Target, a DUF4232 domain-containing protein from Nocardia (possibly a single domain of it): MSLKNGRAQRFSVRTGVVAAATIGAVIGLTGPAAAGTTDPAVQFTPTLTRLPGSNCAAIINAETTPQPRSGEFAVKVTITRTGESCGAFRIAVNWRNLDSGSTGGQSDRVDENGVLEQPGGVITGMGMGPGRGRVEAWIDPTDESYPQRQDLEHIAGTVSVTLG

Starting binder, an antibody Fv with heavy (HC) and light (LC) chains: VH: QVQLQQSGAELSKPGASVKMSCKASGYTFTDFDMHWIKQRPGQGLEWIGYINPENGYTEYNQNFKDKATLTADKSSSTAYMELSSLTSEDSAVYYCARQEKVIFYWGQGTTLTVSS VL: DIQLTQSPSSLAVSAGDNVTMSCKSSQSLLSSIEKKNYLAWYQQKPGQSPKLLIYWASTRHSGVPDRFTGSGSGTDFTLTISRVQVEDLAIYYCHQSFMLYTFGGGTKLEIK

Computed backbone of the complex, before any changes:
Amino acid sequence: MSLKNGRAQRFSVRTGVVAAATIGAVIGLTGPAAAGTTDPAVQFTPTLTRLPGSNCAAIINAETTPQPRSGEFAVKVTITRTGESCGAFRIAVNWRNLDSGSTGGQSDRVDENGVLEQPGGVITGMGMGPGRGRVEAWIDPTDESYPQRQDLEHIAGTVSVTLG
Amino acid sequence: QVQLQQSGAELSKPGASVKMSCKASGYTFTDFDMHWIKQRPGQGLEWIGYINPENGYTEYNQNFKDKATLTADKSSSTAYMELSSLTSEDSAVYYCARQEKVIFYWGQGTTLTVSS
Amino acid sequence: DIQLTQSPSSLAVSAGDNVTMSCKSSQSLLSSIEKKNYLAWYQQKPGQSPKLLIYWASTRHSGVPDRFTGSGSGTDFTLTISRVQVEDLAIYYCHQSFMLYTFGGGTKLEIK
């Protein structure tokens, strides 16, 4: 058993260049392990996606940012669009905790002007808490269909990070 | 040995709510996520959601976000699911299952019948 | 959301036959980091809870007979049962845990 088959099996994965992103950073934690705030900021590989609209596409660059609570993370996104009169869409950040087996995610809306509705371009919230362990995350852009959102044609950016 | 013991069958009326339980034993309750799965008579399996009993984190199938509420009580090693605004479509067997990596270990199921 | 489509919905065979059933995913279930497919197969006999047969697409769970074989990768997966026995009468479900959790619609195996 041991918590998710390897509480002692901390798996460290290093992928790509880590850019220092300060959005969402919190300083001043206490306790023996100020987990979360010591997690690395890691860049996703780029997400390439088609968007609603005529000849519309985007590159989504993303980077993890640490959060004050252990086992949580946020994602700062930068969206570069091409095309005219492109429609709104959603960015889903999906994750899997490789140590626990849990999966989850958070999606947020990007308006018709290409602006993420979350402040500062940061995807965060109740869905961004995979827990401690080795976490794999990826980005799925979707349309706004209801009740089931449909994936846009895309190549997902990915990241691996260990959350403390 | 049985590791997940679910509460007994329920008979409810439309519009009511019901809360069923899944008591864990034989392992550390907070080490594993607890899932709930619906199976209508003669139909397939439908994932409802999970709760992490350690910190209360939940994930839900989009179709159940307004129907099901998952909670857990660490002191009794018991997970709960409440179904609200019952209709005949909620009549089913409901399973709890603990997740260990990619493997589910299932309870015996709780049968809910919703009839007018 | 990841959809799983199983086929056929049912099949009837004689004891001793070999059977094959399919599970197709709307998205790849292959983790680029672990190089594992997050696909499992469950067996549900009448009146029972589901029982794990195969995980990571092709790994048999402890105690599962060698006649159960899982194969495939990415979006296309197969469960093969060699020399079907009467006790294999069940509904077989594929299950993905790559992004959240989804069950296929099931394949019902009957003995003629």

The site centers on target residues N94 to G105, two strands and their connecting loop, with E136 and W138 alongside. Binder residues are marked HC or LC and numbered sequentially along each chain, rather than by an antibody scheme. All structures and binding effects here are computed, so experiments might show something different. Each variant makes one or more swaps in the incumbent, the best design so far, and is compared with it.

What happens when the LC takes S to N at position 32, Y to M at position 38 and Y to R at position 101? LC S32 grazes target E136, LC Y38 rests against target R96, and LC Y101 hydrogen-bonds to the target backbone at G101 and T103.

Result: The combination is predicted to be very harmful. No reliable binding pose emerges. Losing the tyrosine contacts is a plausible cause, though no single swap can be blamed.

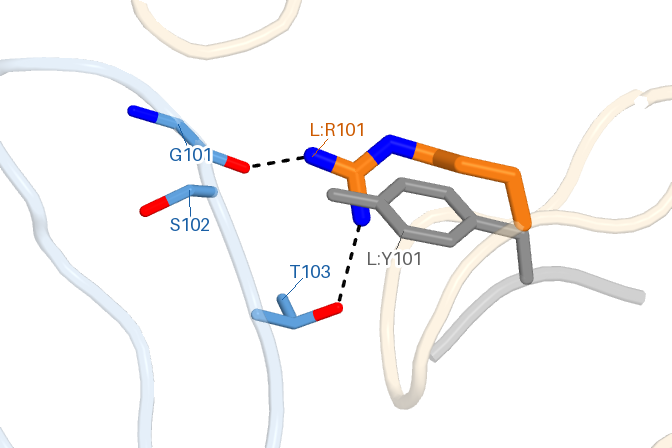
LC Y to R at position 101 beside target G101, S102 and T103, with the old side chain gray, the new one orange and target residues blue. In every panel, a dashed line is a polar contact in that particular model; the discussion ignores those that don't recur across predictions.

How does the LC fare with I to T at position 33, H to Y at position 61 and M to F at position 99? LC I33 lies against target E136 and S160, LC H61 has no lasting contact, and LC M99 touches target N94 and W138.

Result: These swaps are predicted to be helpful, and all three enter the incumbent. In a shifted pose, LC T33 hydrogen-bonds to target E136, while LC F99 meets target N94, G104 and W138. LC Y61 remains unengaged. A hydroxyl may suit the carboxylate, and a ring the tryptophan, but their contributions are not separated here.

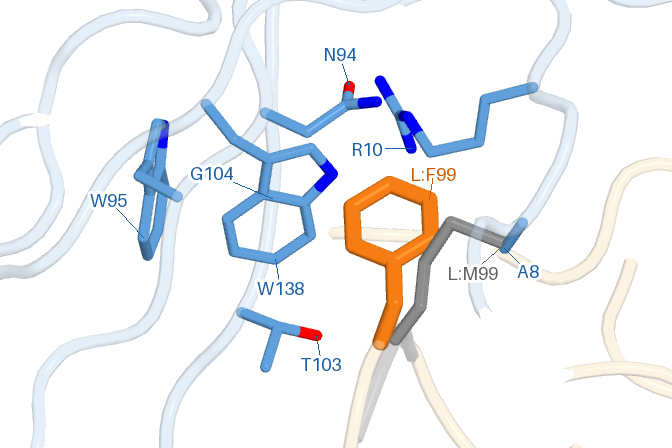
LC M to F at position 99, with target residues including N94, G104 and W138.

What follows from LC swaps S to D at position 97, F to R at position 99 and Y to E at position 101? LC S97 skims target R96 and T103, LC F99 covers target N94, G104 and W138, and LC Y101 bonds to the target backbone.

Result: This variant is predicted to be severely harmful. The binder cannot be placed with confidence. Charged groups are costly to bury and probably substitute poorly for the aromatic rings.

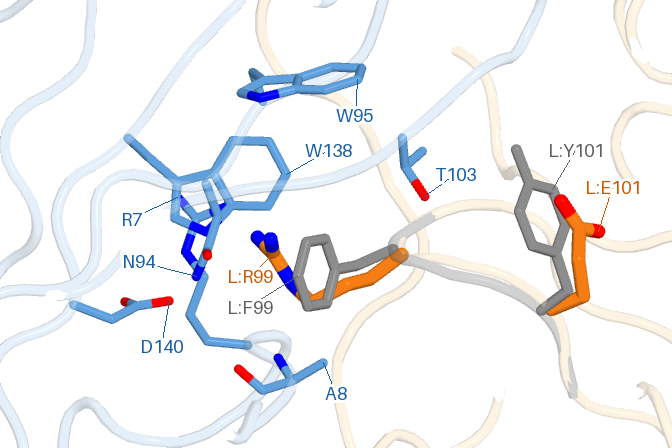
LC F to R at position 99 and Y to E at position 101, with target N94, T103 and W138.

What about F to P at LC position 98? LC F98 leans on target R96 and hydrogen-bonds to it through its own backbone.

Result: On its own, this swap is predicted to be very harmful. It yields no dependable pose. Proline removes the aromatic ring and backbone NH while constraining the loop, any of which could upset the fit against target R96.

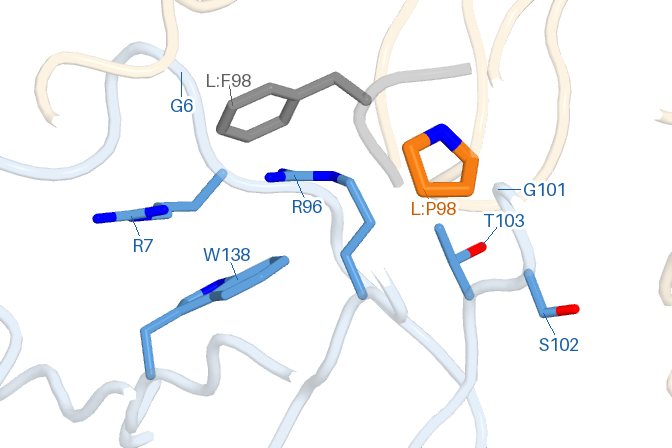
LC F to P at position 98, with target R96, T103 and W138.

How does E to L at LC position 34 compare? In the incumbent, LC E34 touches target L98 and forms a salt bridge with target R134.

Result: Leucine is predicted to be harmful. The binder adopts a different pose, with LC L34 against target E153. The acidic side chain may suit this neighborhood better, although the rearrangement makes it hard to blame the salt bridge alone.

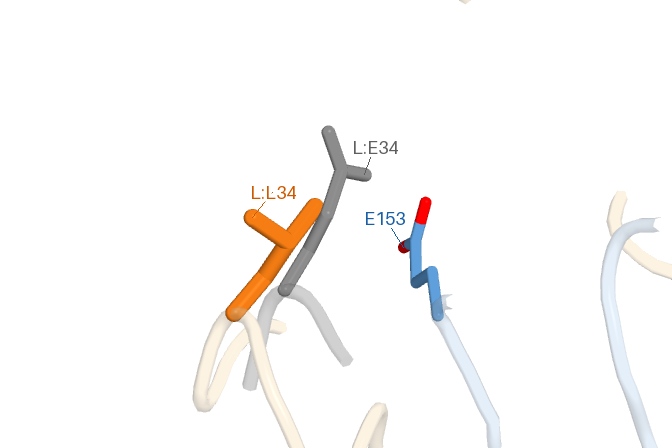
LC E to L at position 34, with target E153.

What is the effect of E to N at HC position 59? HC E59 sits against target G104.

Result: The swap is predicted to be harmless, making little difference, and the incumbent stays. The pose shifts, HC N59 only brushes target T103 and G104, and HC Y57 loses contact with target W95. These particular contacts seem to allow some latitude.

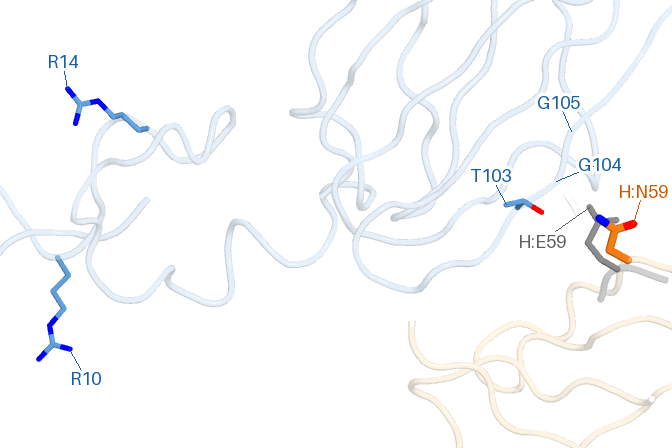
HC E to N at position 59, with target T103, G104 and G105.

What does Y to F at HC position 57 do? HC Y57 lies across target W95, G127 and G129.

Result: Removing the hydroxyl is predicted to be highly harmful. No trustworthy pose remains. The hydroxyl appears to matter, but the tyrosine shows no hydrogen bond to the target, so the contacts do not explain why.

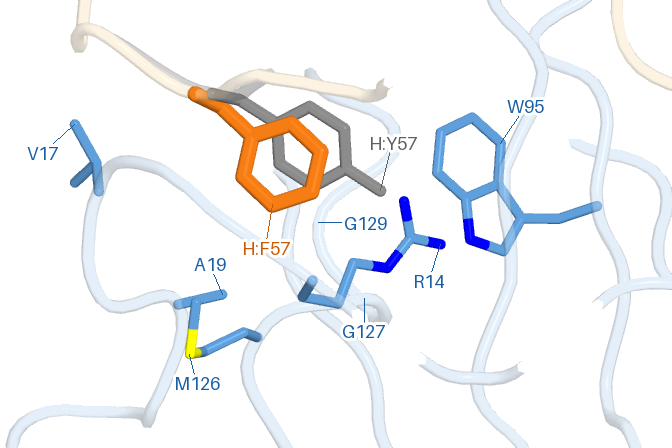
HC Y to F at position 57, with target W95, G127 and G129.

What if N to T at HC position 55 joins F to R at LC position 99 and Y to T at LC position 101? HC N55 has no persistent contact, LC F99 meets target N94, G104 and W138, and LC Y101 bonds to the target backbone.

Result: Together they are predicted to be very harmful. The binder's placement becomes uncertain. Losing both LC rings is again a likely cause, though the HC swap could contribute.

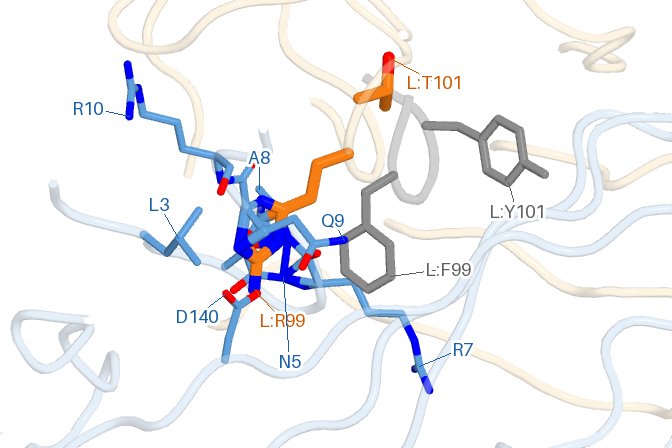
LC F to R at position 99 and Y to T at position 101, with target R7, A8 and D140.

What comes of T to I at LC position 33, which restores the starting residue? LC T33 hydrogen-bonds to target E136.

Result: Reverting is predicted to be harmless, with no clear change, and the incumbent keeps threonine. In a shifted pose, LC I33 contacts target L98 and E136. Packing apparently compensates for the hydrogen bond, suggesting that the earlier gain owes more to LC F99, LC Y61 or both.

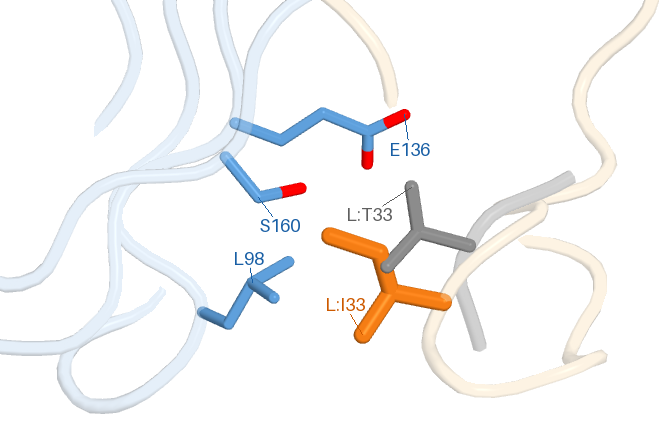
LC T to I at position 33, with target L98, E136 and S160.

How does S to P at LC position 32 turn out? In the incumbent, LC S32 makes no sustained contact with the target.

Result: Proline is predicted to be helpful, and this variant becomes the incumbent. LC P32 makes no sustained contact either, but the pose shifts and HC Y57 trades target G129 for M126. Proline may stiffen CDR-L1 in a useful shape, although direct contacts do not explain the gain.

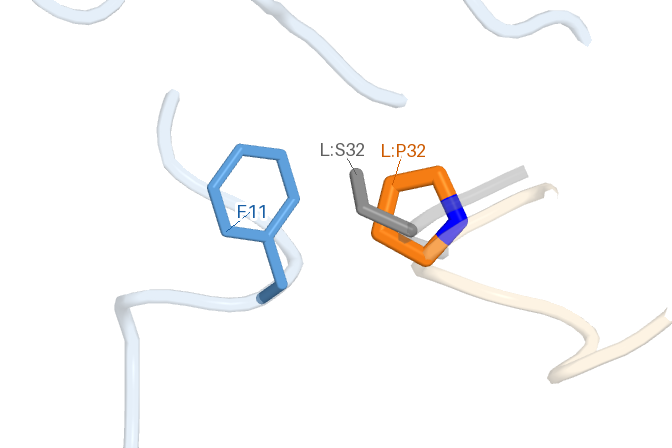
LC S to P at position 32, with target F11.

What happens with LC swaps E to Y at position 34, Y to K at position 38 and Y to L at position 101? LC E34 touches target L98, LC Y38 rests on target R96, and LC Y101 bonds to the target backbone.

Result: The set is predicted to be severely harmful. The pose is different, and none of the new residues holds a contact. Lysine may be repelled by target R96, and leucine's side chain cannot hydrogen-bond, but these effects are not isolated.

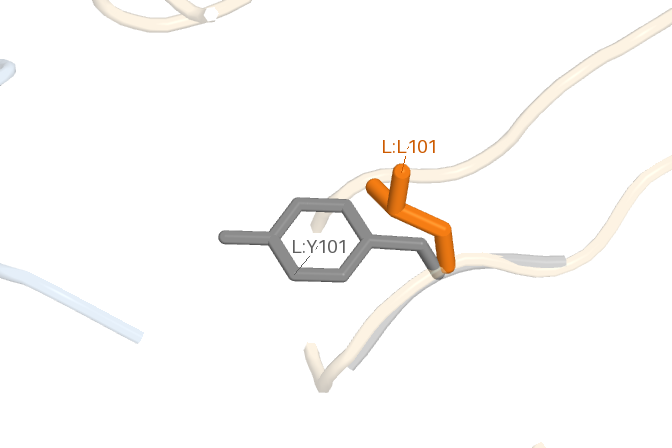
LC Y to L at position 101, with no target residue near enough to draw.

What about D to S at HC position 33, with S to H at LC position 31 and Y to H at LC position 101? The old residues hydrogen-bond, respectively, to target S102, target E136 and the target backbone at G101 and T103.

Result: This trio is predicted to be very harmful. The binder sits differently, with no consistent contact from any new residue. All remain polar, which suggests that reach and geometry matter too.

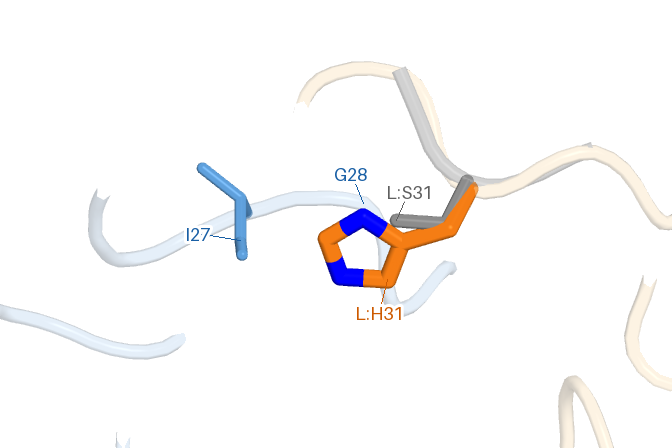
LC S to H at position 31, with target I27 and G28.

How does Y to L at HC position 57 fare? HC Y57 now contacts target W95, M126 and G127.

Result: The swap is predicted to be harmful. HC L57 keeps target W95 and G127 but loses M126. As the pose shifts, LC E34 gains a salt bridge to target R134, while LC S31 loses its bond to target E136. Tyrosine seems to fit best, though why leucine costs less than phenylalanine does in the earlier incumbent is unclear.

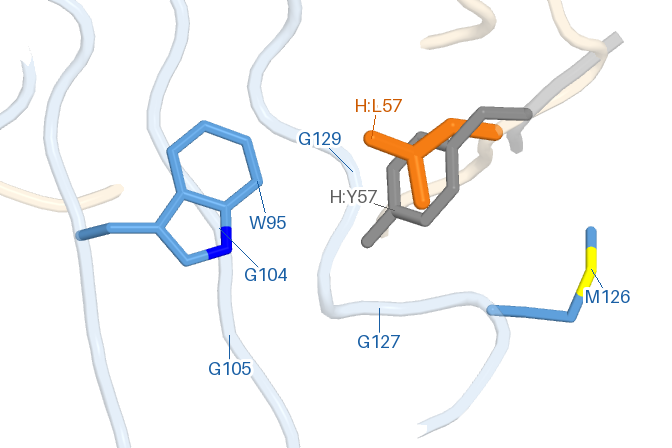
HC Y to L at position 57, with target W95, M126 and G127.

What does S to R at LC position 31 do? LC S31 hydrogen-bonds to target E136.

Result: Despite its complementary charge, arginine is predicted to be highly harmful. No convincing pose is found. The long side chain probably lacks room where serine fits.

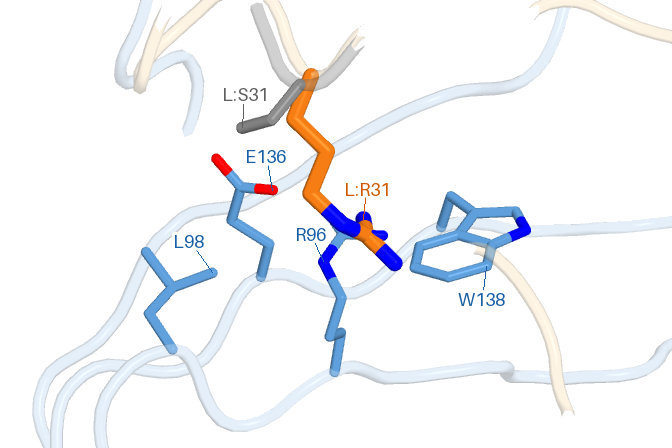
LC S to R at position 31, with target R96, L98, E136 and W138.

The best design overall carries four LC swaps: S to P at position 32, I to T at position 33, H to Y at position 61 and M to F at position 99. It is predicted to be far better than the start, and its interface is modelled with moderate confidence.

Its sequence: VH: QVQLQQSGAELSKPGASVKMSCKASGYTFTDFDMHWIKQRPGQGLEWIGYINPENGYTEYNQNFKDKATLTADKSSSTAYMELSSLTSEDSAVYYCARQEKVIFYWGQGTTLTVSS VL: DIQLTQSPSSLAVSAGDNVTMSCKSSQSLLSPTEKKNYLAWYQQKPGQSPKLLIYWASTRYSGVPDRFTGSGSGTDFTLTISRVQVEDLAIYYCHQSFFLYTFGGGTKLEIK

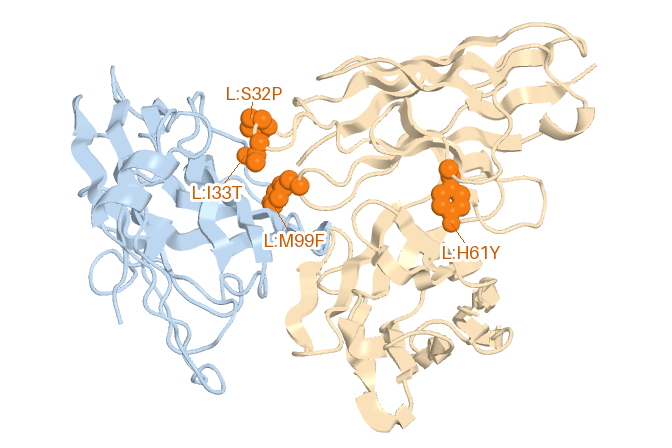
The whole final complex, with the target pale blue, the binder pale orange and side chains that differ from the start as orange spheres.

The predictions favor a binder that hydrogen-bonds along target S100 to G105, largely to the backbone, using HC D33, Y50, E59, Q99 and K101 and LC L100 and Y101. They also favor aromatic packing: LC Y38 and F98 on target R96, LC F98 and F99 on target W138, and HC Y57 on target W95, M126 and G127. In CDR-L1 they prefer a small hydrogen-bonding residue at LC 31 facing target E136, proline at LC 32 and glutamate at LC 34. LC 33 accepts threonine or isoleucine, and HC 59 tolerates asparagine.

They disfavor proline at LC 98, arginine at LC 31, leucine at LC 34, and phenylalanine or leucine at HC 57. Every variant replacing LC Y101 is predicted to be very harmful, including those that add charge to CDR-L3. Each also carries other swaps, so the evidence is indirect, but it favors keeping that tyrosine and its aromatic neighbors.